Interviewer: This site sets exposed, oily helix surfaces among charged side chains, so a binder has to cover the first while accommodating the second. The target is a MobA-like NTP transferase domain-containing protein from Beijerinckiaceae.

Target sequence: MLSVIVLCGFAEPVRPDAVVRTLVPLVAASVRGLVRDVILAGPQDAELGVIAEHAGCAAFESATEAAALRDAIAAARSADLMILIAGHVPQAGFFEEIEDLLNMRGSADQSGRVLKTAPVTFYERICPALAPVVGIIASQSRCAKIKIESFQQLRRAVDARKSLRARLQSIMGRPN

Starting minibinder, 72 residues: QKSKEEIEKELKKLVKEIVEELKEEDPEILEIIKEYIEENGIDDDDDDDDEDRRAKFRFLKFGKRILKKFGR

In silico complex, binder last:
Amino acid sequence: MLSVIVLCGFAEPVRPDAVVRTLVPLVAASVRGLVRDVILAGPQDAELGVIAEHAGCAAFESATEAAALRDAIAAARSADLMILIAGHVPQAGFFEEIEDLLNMRGSADQSGRVLKTAPVTFYERICPALAPVVGIIASQSRCAKIKIESFQQLRRAVDARKSLRARLQSIMGRPN
Amino acid sequence: QKSKEEIEKELKKLVKEIVEELKEEDPEILEIIKEYIEENGIDDDDDDDDEDRRAKFRFLKFGKRILKKFGR
Repeated sequence: MLSVIVLCGFAEPVRPDAVVRTLVPLVAASVRGLVRDVILAGPQDAELGVIAEHAGCAAFESATEAAALRDAIAAARSADLMILIAGHVPQAGFFEEIEDLLNMRGSADQSGRVLKTAPVTFYERICPALAPVVGIIASQSRCAKIKIESFQQLRRAVDARKSLRARLQSIMGRPN
Repeated sequence: QKSKEEIEKELKKLVKEIVEELKEEDPEILEIIKEYIEENGIDDDDDDDDEDRRAKFRFLKFGKRILKKFGR
């Protein structure tokens, strides 16, 4: 099972609708037994607080991304984390691949995965490695050992060499 | 400047709009939630002492609220 940390509004401003749209497929994943808990991490924002209360999520609001991430990672209830930038929704097969990943690894494989958007630009379609990283899957214990400065530093420090095959669709208005 | 009540009203309106879009764009998500709740139920009564289950139930209650707007 996963603890999912939805990171809101530090790198890019995010509207309430993007946050809610990110949460909806996580409900379906929770119904399937793949998601144990969902945590919102973001800047101090009254609308984020109301969303968290309404959705029944824990929320950690801070002036800095590092502090919000640290608090969210410490509060996570599962040994496996997914950190996801708000405004990205899973494409078909995403949670099935995650279920396969978690079941086949057992406890021995500590390697993480990066989560990428679907290729959108011409150059991304030719070279899918250029698609942005918008999340990670990693163990809580590994993330807790890292002196976190930002999401980008965290994802590099967990040294995830592989990406998940399934991609996420950006709903933040990327050009097509 | 907005009150909590105003934000909650706007959020409820937003959730309704998102559900209407999902009915057309990706109804499978709504059906997954609907089938689970119909087969297993999400009890409005918080009688579970397990904090871990209470956290999951709070998030699944959000799913039940989405389903109420889908079923209208």

Designer: All the structures and outcomes here are computed, and none is measured. Each mutant is built on the best design so far, the template, and compared with it.

Interviewer: On the binder's first helix, Glu21 forms a salt bridge with target Arg21. On its third, Asp52 pairs with target Arg36 and Arg77, Phe59 sits among target Leu26, Val27, Ser30, Val38 and Cys57, and Leu60 meets target Ser30 and Val31. How do you categorise E21G+D52M+F59L+L60M?

Designer: Strongly affinity-reducing in the prediction, with no reliable placement of the binder. Removing charge pairs and an aromatic ring could both hurt, but their effects cannot be separated.

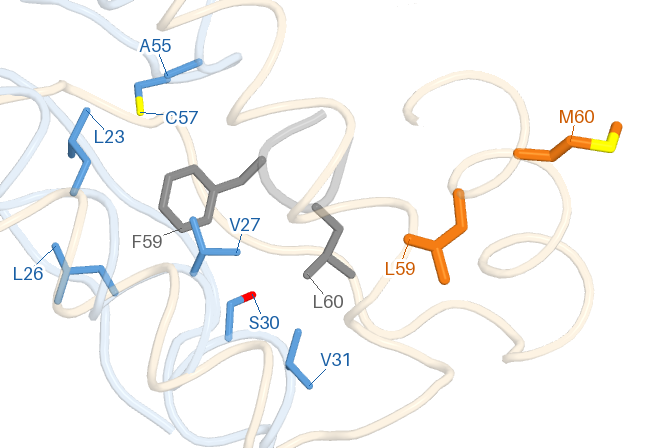
F59L+L60M laid onto the template's pose near target Leu26, Val27, Ser30 and Val31, with old side chains gray, new ones orange and target residues blue. Only one of the repeated predictions is pictured each time, with dashes for its possible hydrogen bonds; a bond that most other predictions lack is treated as absent in the text.

Interviewer: E21D alone shortens the acid facing target Arg21. Tighter, looser or the same?

Designer: Predicted about the same, so the template stays. Asp21 keeps the salt bridge, suggesting that either length can deliver the charge.

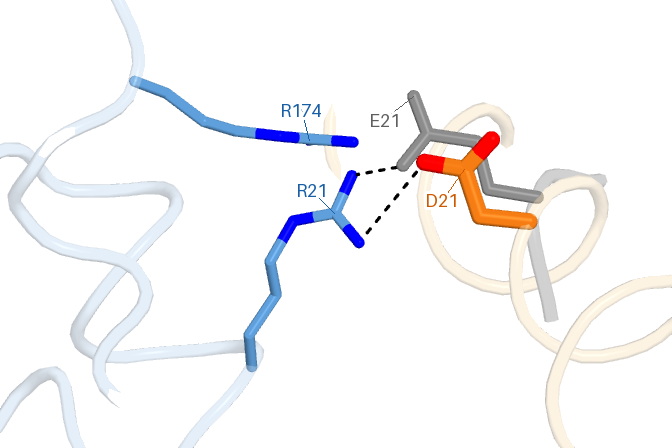
E21D beside target Arg21 and Arg174.

Interviewer: Ile32, on the binder's second helix, rests against target Val31. With I32Y, is the complex more or less stable?

Designer: Less stable, as modelled. The pose is uncertain, so contacts offer no explanation, though the ring may be too bulky here.

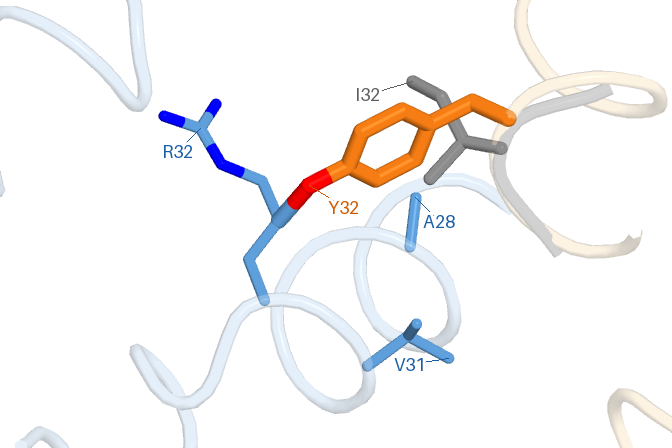
I32Y near target Ala28, Val31 and Arg32.

Interviewer: Binder Val15, on the first helix, only grazes target Val20, while Phe59 fills the patch around target Leu26 and Val38. What does V15I+F59A do to complex formation?

Designer: It is predicted to be heavily disfavoured, with no dependable pose. Alanine probably leaves that hydrophobic patch uncovered, although V15I may contribute.

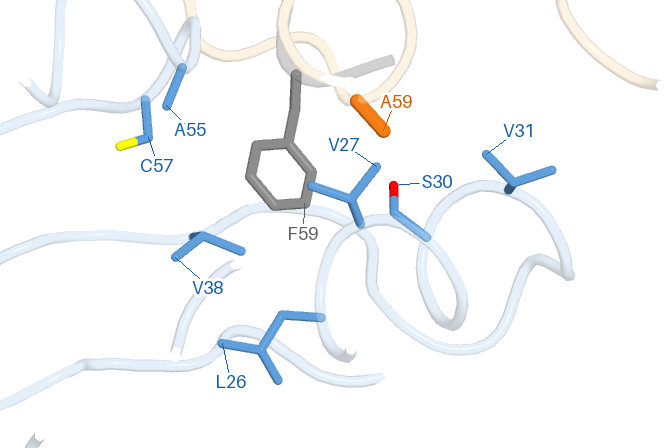
F59A among target Leu26, Val27, Ser30, Val38 and Cys57.

Interviewer: V15Y replaces that same valine at the edge of target Val20. Would the binder lose grip?

Designer: No, its predicted grip tightens greatly, and this becomes the template. Tyr15 lies against target Val20 and hydrogen-bonds to target His54, while binder Phe62 shifts from target Val27 to Leu23. Tyrosine seems to span a gap that valine cannot, offering a ring for packing and a hydroxyl for a polar partner.

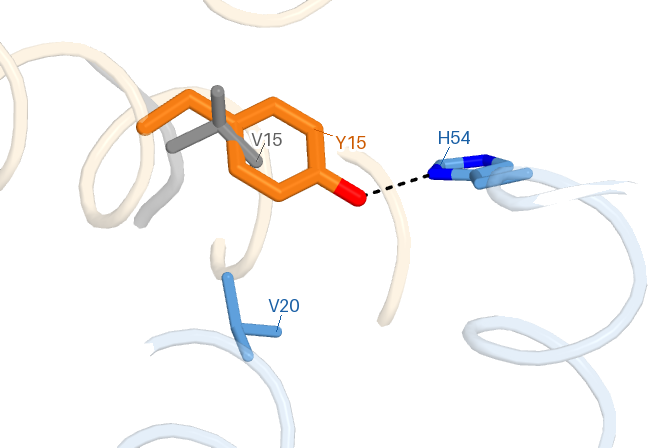
V15Y with target Val20 and His54.

Interviewer: Binder Glu21 pairs with target Arg21, and Ile29, on the second helix, touches target Pro25. Is E21Q+I29L the better binder?

Designer: No, predicted worse. Leu29 adds contact with target Ala28, but Gln21 makes only a hydrogen bond to Arg21. The lost charge may outweigh the extra packing.

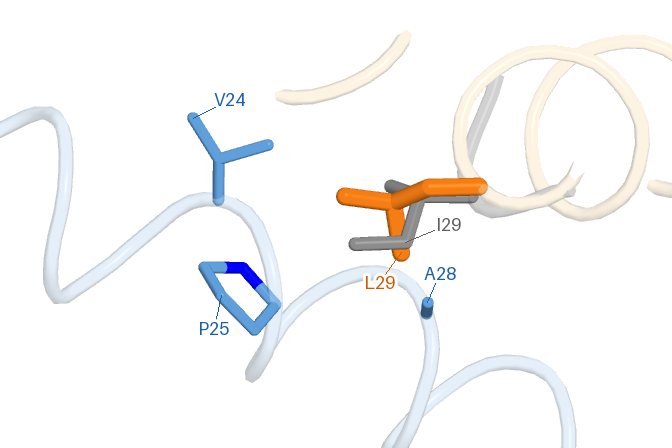
I29L near target Val24, Pro25 and Ala28.

Interviewer: Glu17 on the binder's first helix scarcely reaches target Arg21, and Tyr36 on its second covers target Val31. Which category fits E17K+Y36F?

Designer: Affinity-enhancing by prediction, and both changes carry forward. Phe36 still covers Val31. Lys17 sits near the like charge of Arg21, yet binder Glu21 and Glu25 gain salt bridges to target Arg174. The benefit may therefore be indirect, and neither change can claim it alone.

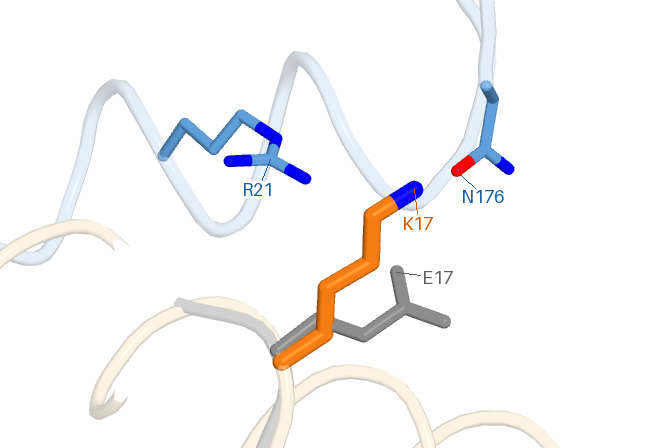
E17K beside target Arg21 and Asn176.

Interviewer: On the binder's first helix, Leu11 contacts target Val50, Ile51 and His54, and Ile18 contacts target Val20 and Arg21. Your verdict on L11F+I18V?

Designer: Much looser, as computed. Both positions keep their partners, with Phe11 adding target Pro16 and Val18 adding target Asp17. However, binder Glu21 loses target Arg174, and binder Leu60 leaves target Ser30. The smaller valine may let the helix settle differently, but this pair cannot establish that.

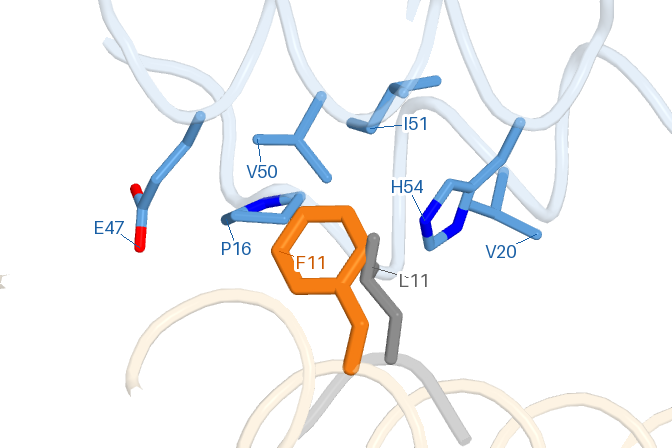
L11F among target Pro16, Val50, Ile51 and His54.

Interviewer: Lys2, in a binder loop, pairs with target Glu47, and binder Leu14 touches target Asp17 and Val20. Leu11 and Phe36 still lie by target Ile51 and Val31 respectively. Does K2R+L11F+L14I+F36Y make the complex more or less stable?

Designer: More stable in the prediction, making it the template. Arg2, Phe11 and the restored Tyr36 keep their predecessors' partners, and Ile14 adds target Pro16. Binder Lys17 now pairs with target Asp17 and bonds to the backbone of target Pro175, though it nears target Arg15. Binder Lys4 and Ile7 lose contacts. The first helix may be better seated overall, with the credit undivided among the changes.

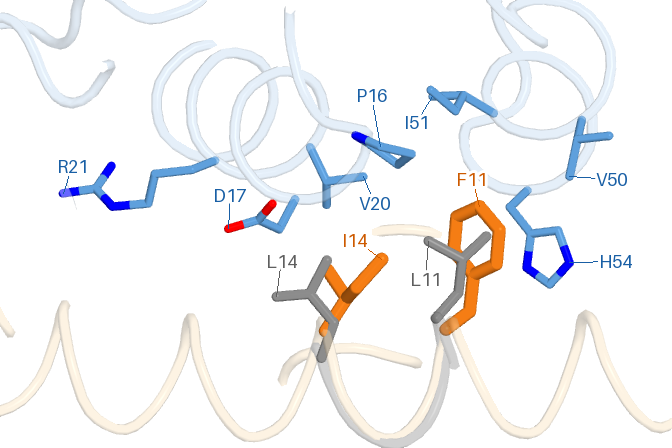
L11F+L14I near target Pro16, Asp17, Val20, Val50, Ile51 and His54.

Interviewer: Binder Phe11 covers target Val50, Ile51 and His54, while Ile66, on the third helix, just brushes target Val24. How does F11L+I66L affect complex formation?

Designer: It is predicted to be disfavoured. Leu66 settles against Val24, but Leu11 no longer reaches Val50, hinting that the larger ring suits this template.

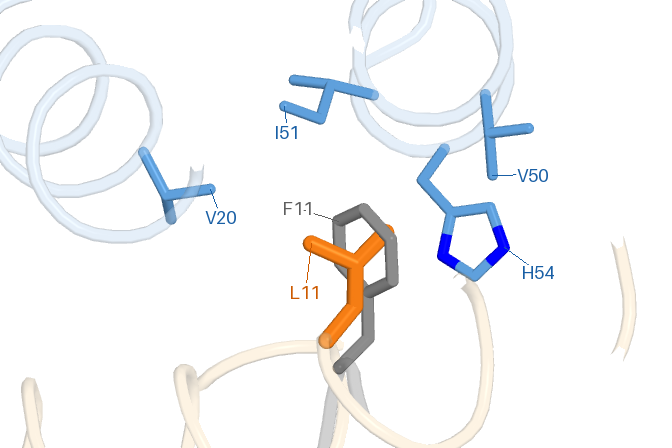
F11L beside target Val50, Ile51 and His54.

Interviewer: Binder Ile18 lies on target Val20 and Arg21, and Leu22, a turn along, on target Arg21 and Val24. Would I18W+L22D lose grip?

Designer: Yes, the modelled grip loosens sharply. Trp18 keeps the same partners, but Asp22 makes no lasting contact, and binder Phe11 and Ile14 lose target Val50 and Val20 respectively. A carboxylate is poor cover for valine, and tryptophan's bulk may also displace the helix.

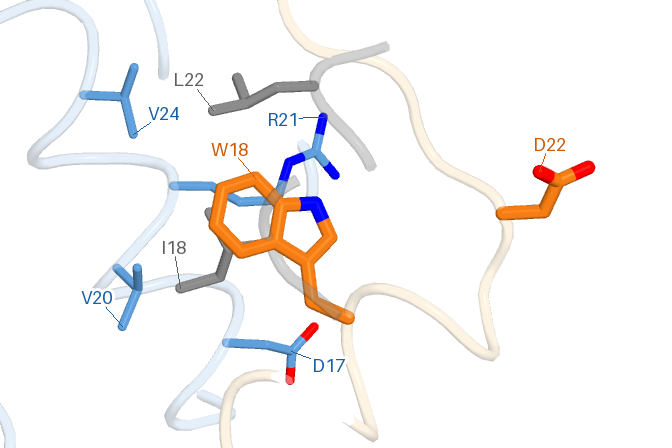
I18W+L22D near target Val20, Arg21 and Val24, with the old binder laid onto the new pose.

Interviewer: Binder Ile7 touches target Val50, Tyr15 links target Val20 and His54, Glu21 pairs with target Arg21 and Arg174, and Tyr36 covers target Val31. Is I7L+Y15M+E21D+Y36I better?

Designer: No, predicted far worse, without a trustworthy pose. Given the earlier effect of V15Y, losing that ring and hydroxyl is the leading suspect, though the other changes may matter.

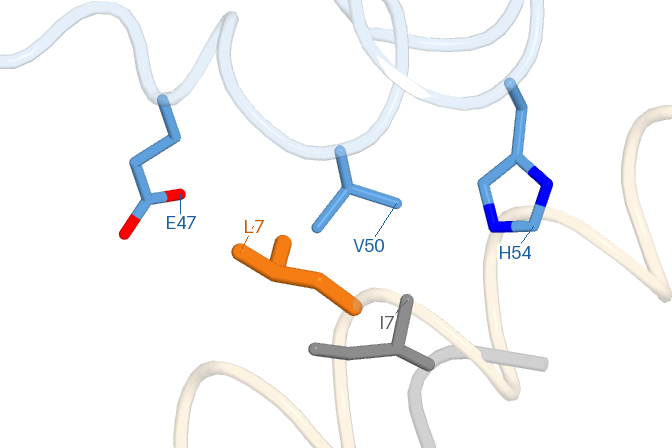
I7L near target Glu47, Val50 and His54.

Interviewer: Binder Phe11 sits on target Val50, Ile51 and His54, and Ile29 on target Val24 and Pro25. How do you class F11L+I29W?

Designer: Predicted affinity-reducing. Trp29 meets target Val24 and Val27 and hydrogen-bonds to the Val24 backbone. Leu11 again loses Val50, and binder Lys17 loses target Asp17 and Pro175. That fits a preference for Phe11 without isolating it.

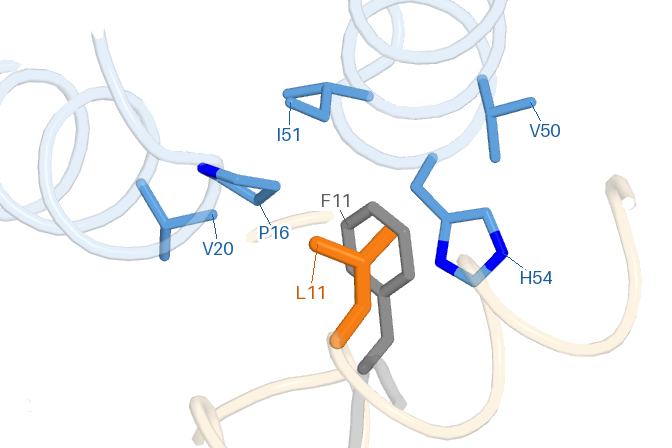
F11L with target Pro16, Val50, Ile51 and His54.

Interviewer: Binder Ile32 now leans on target Ala28. Is I32E tighter, looser or the same?

Designer: About the same, as computed, so it is not kept. Glu32 lies along target Arg32 and forms a salt bridge with it, while binder Ile29 loses target Val24. An exposed charge pair may barely repay the cost of shedding water.

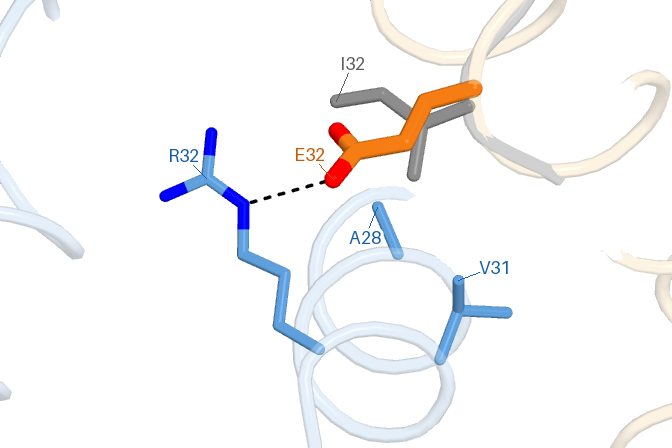
I32E beside target Ala28, Val31 and Arg32.

Interviewer: Binder Arg2 pairs with target Glu47, Ile14 covers target Pro16, Asp17 and Val20, Ile29 meets target Val24 and Pro25, and third-helix Arg65 bonds to the backbone of target His54. Is the complex more or less stable with R2N+I14N+I29W+R65H?

Designer: Far less stable by prediction, and the pose is too uncertain to say why. Plausible costs are a polar asparagine in place of Ile14 and the loss of both arginines.

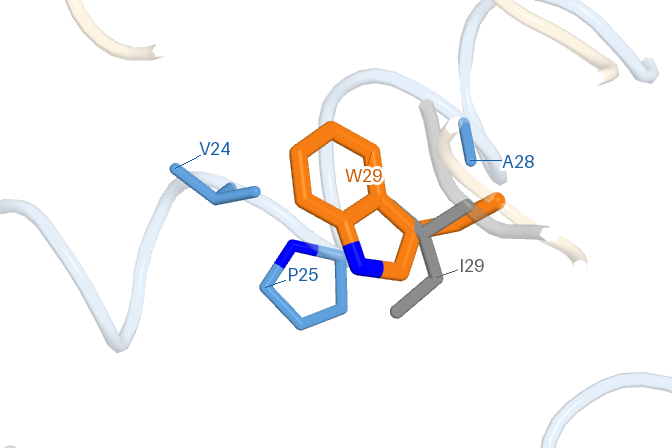
I29W near target Val24, Pro25 and Ala28.

Interviewer: Binder Ile32 touches target Ala28, and Arg58, on the third helix, lies over target Gly56. What does I32L+R58I do to complex formation?

Designer: It is predicted to be strongly disfavoured. Leu32 reaches target Ala28, Val31 and Arg32, and Ile58 stays on Gly56, so the contacts do not explain the drop.

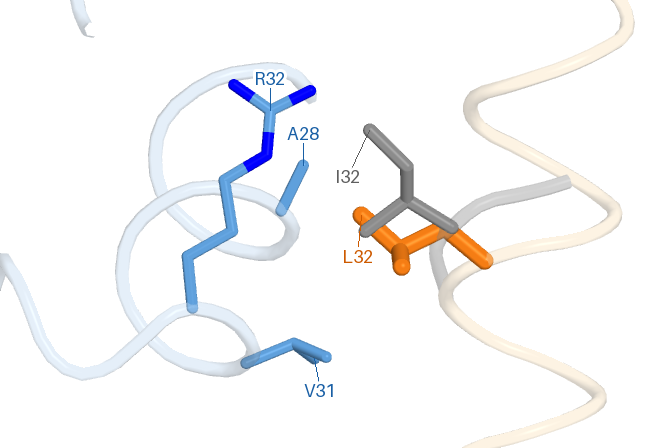
I32L with target Ala28, Val31 and Arg32.

Interviewer: Which design comes out best overall?

Designer: The one carrying K2R+L11F+L14I+V15Y+E17K. It is predicted to bind far better than the start, with a confidently modelled interface.

Final sequence: QRSKEEIEKEFKKIYKKIVEELKEEDPEILEIIKEYIEENGIDDDDDDDDEDRRAKFRFLKFGKRILKKFGR

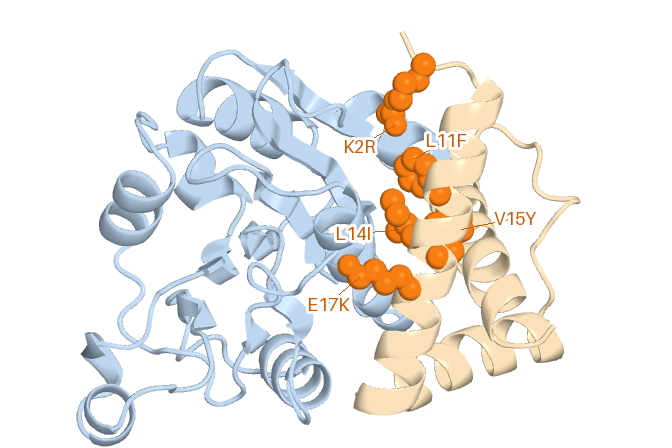
The whole final complex, with the target pale blue, the binder pale orange and side chains that differ from the start as orange spheres.

Interviewer: What does this target want from a binder?

Designer: The predictions favour aromatic rings on its hydrophobic patches. The clearest case is binder Tyr15, reaching target Val20 and His54. Combined changes also point to Phe59 by target Leu26 and Val38, and Phe11 by target Val50. Around these, binder Ile14, Ile18, Leu22 and Ile29 provide aliphatic cover from target Pro16 to Pro25.

At the rim, they favour an acid at binder position 21 for target Arg21 and Arg174. The best design also pairs Asp52 with target Arg36 and Arg77, and Lys17 with target Asp17.

They argue against tyrosine at binder position 32 and, less directly, against shrinking the aromatic anchors or making positions 14 and 22 polar. An added contact is not enough by itself, since several mutants gain one and are still predicted to bind worse.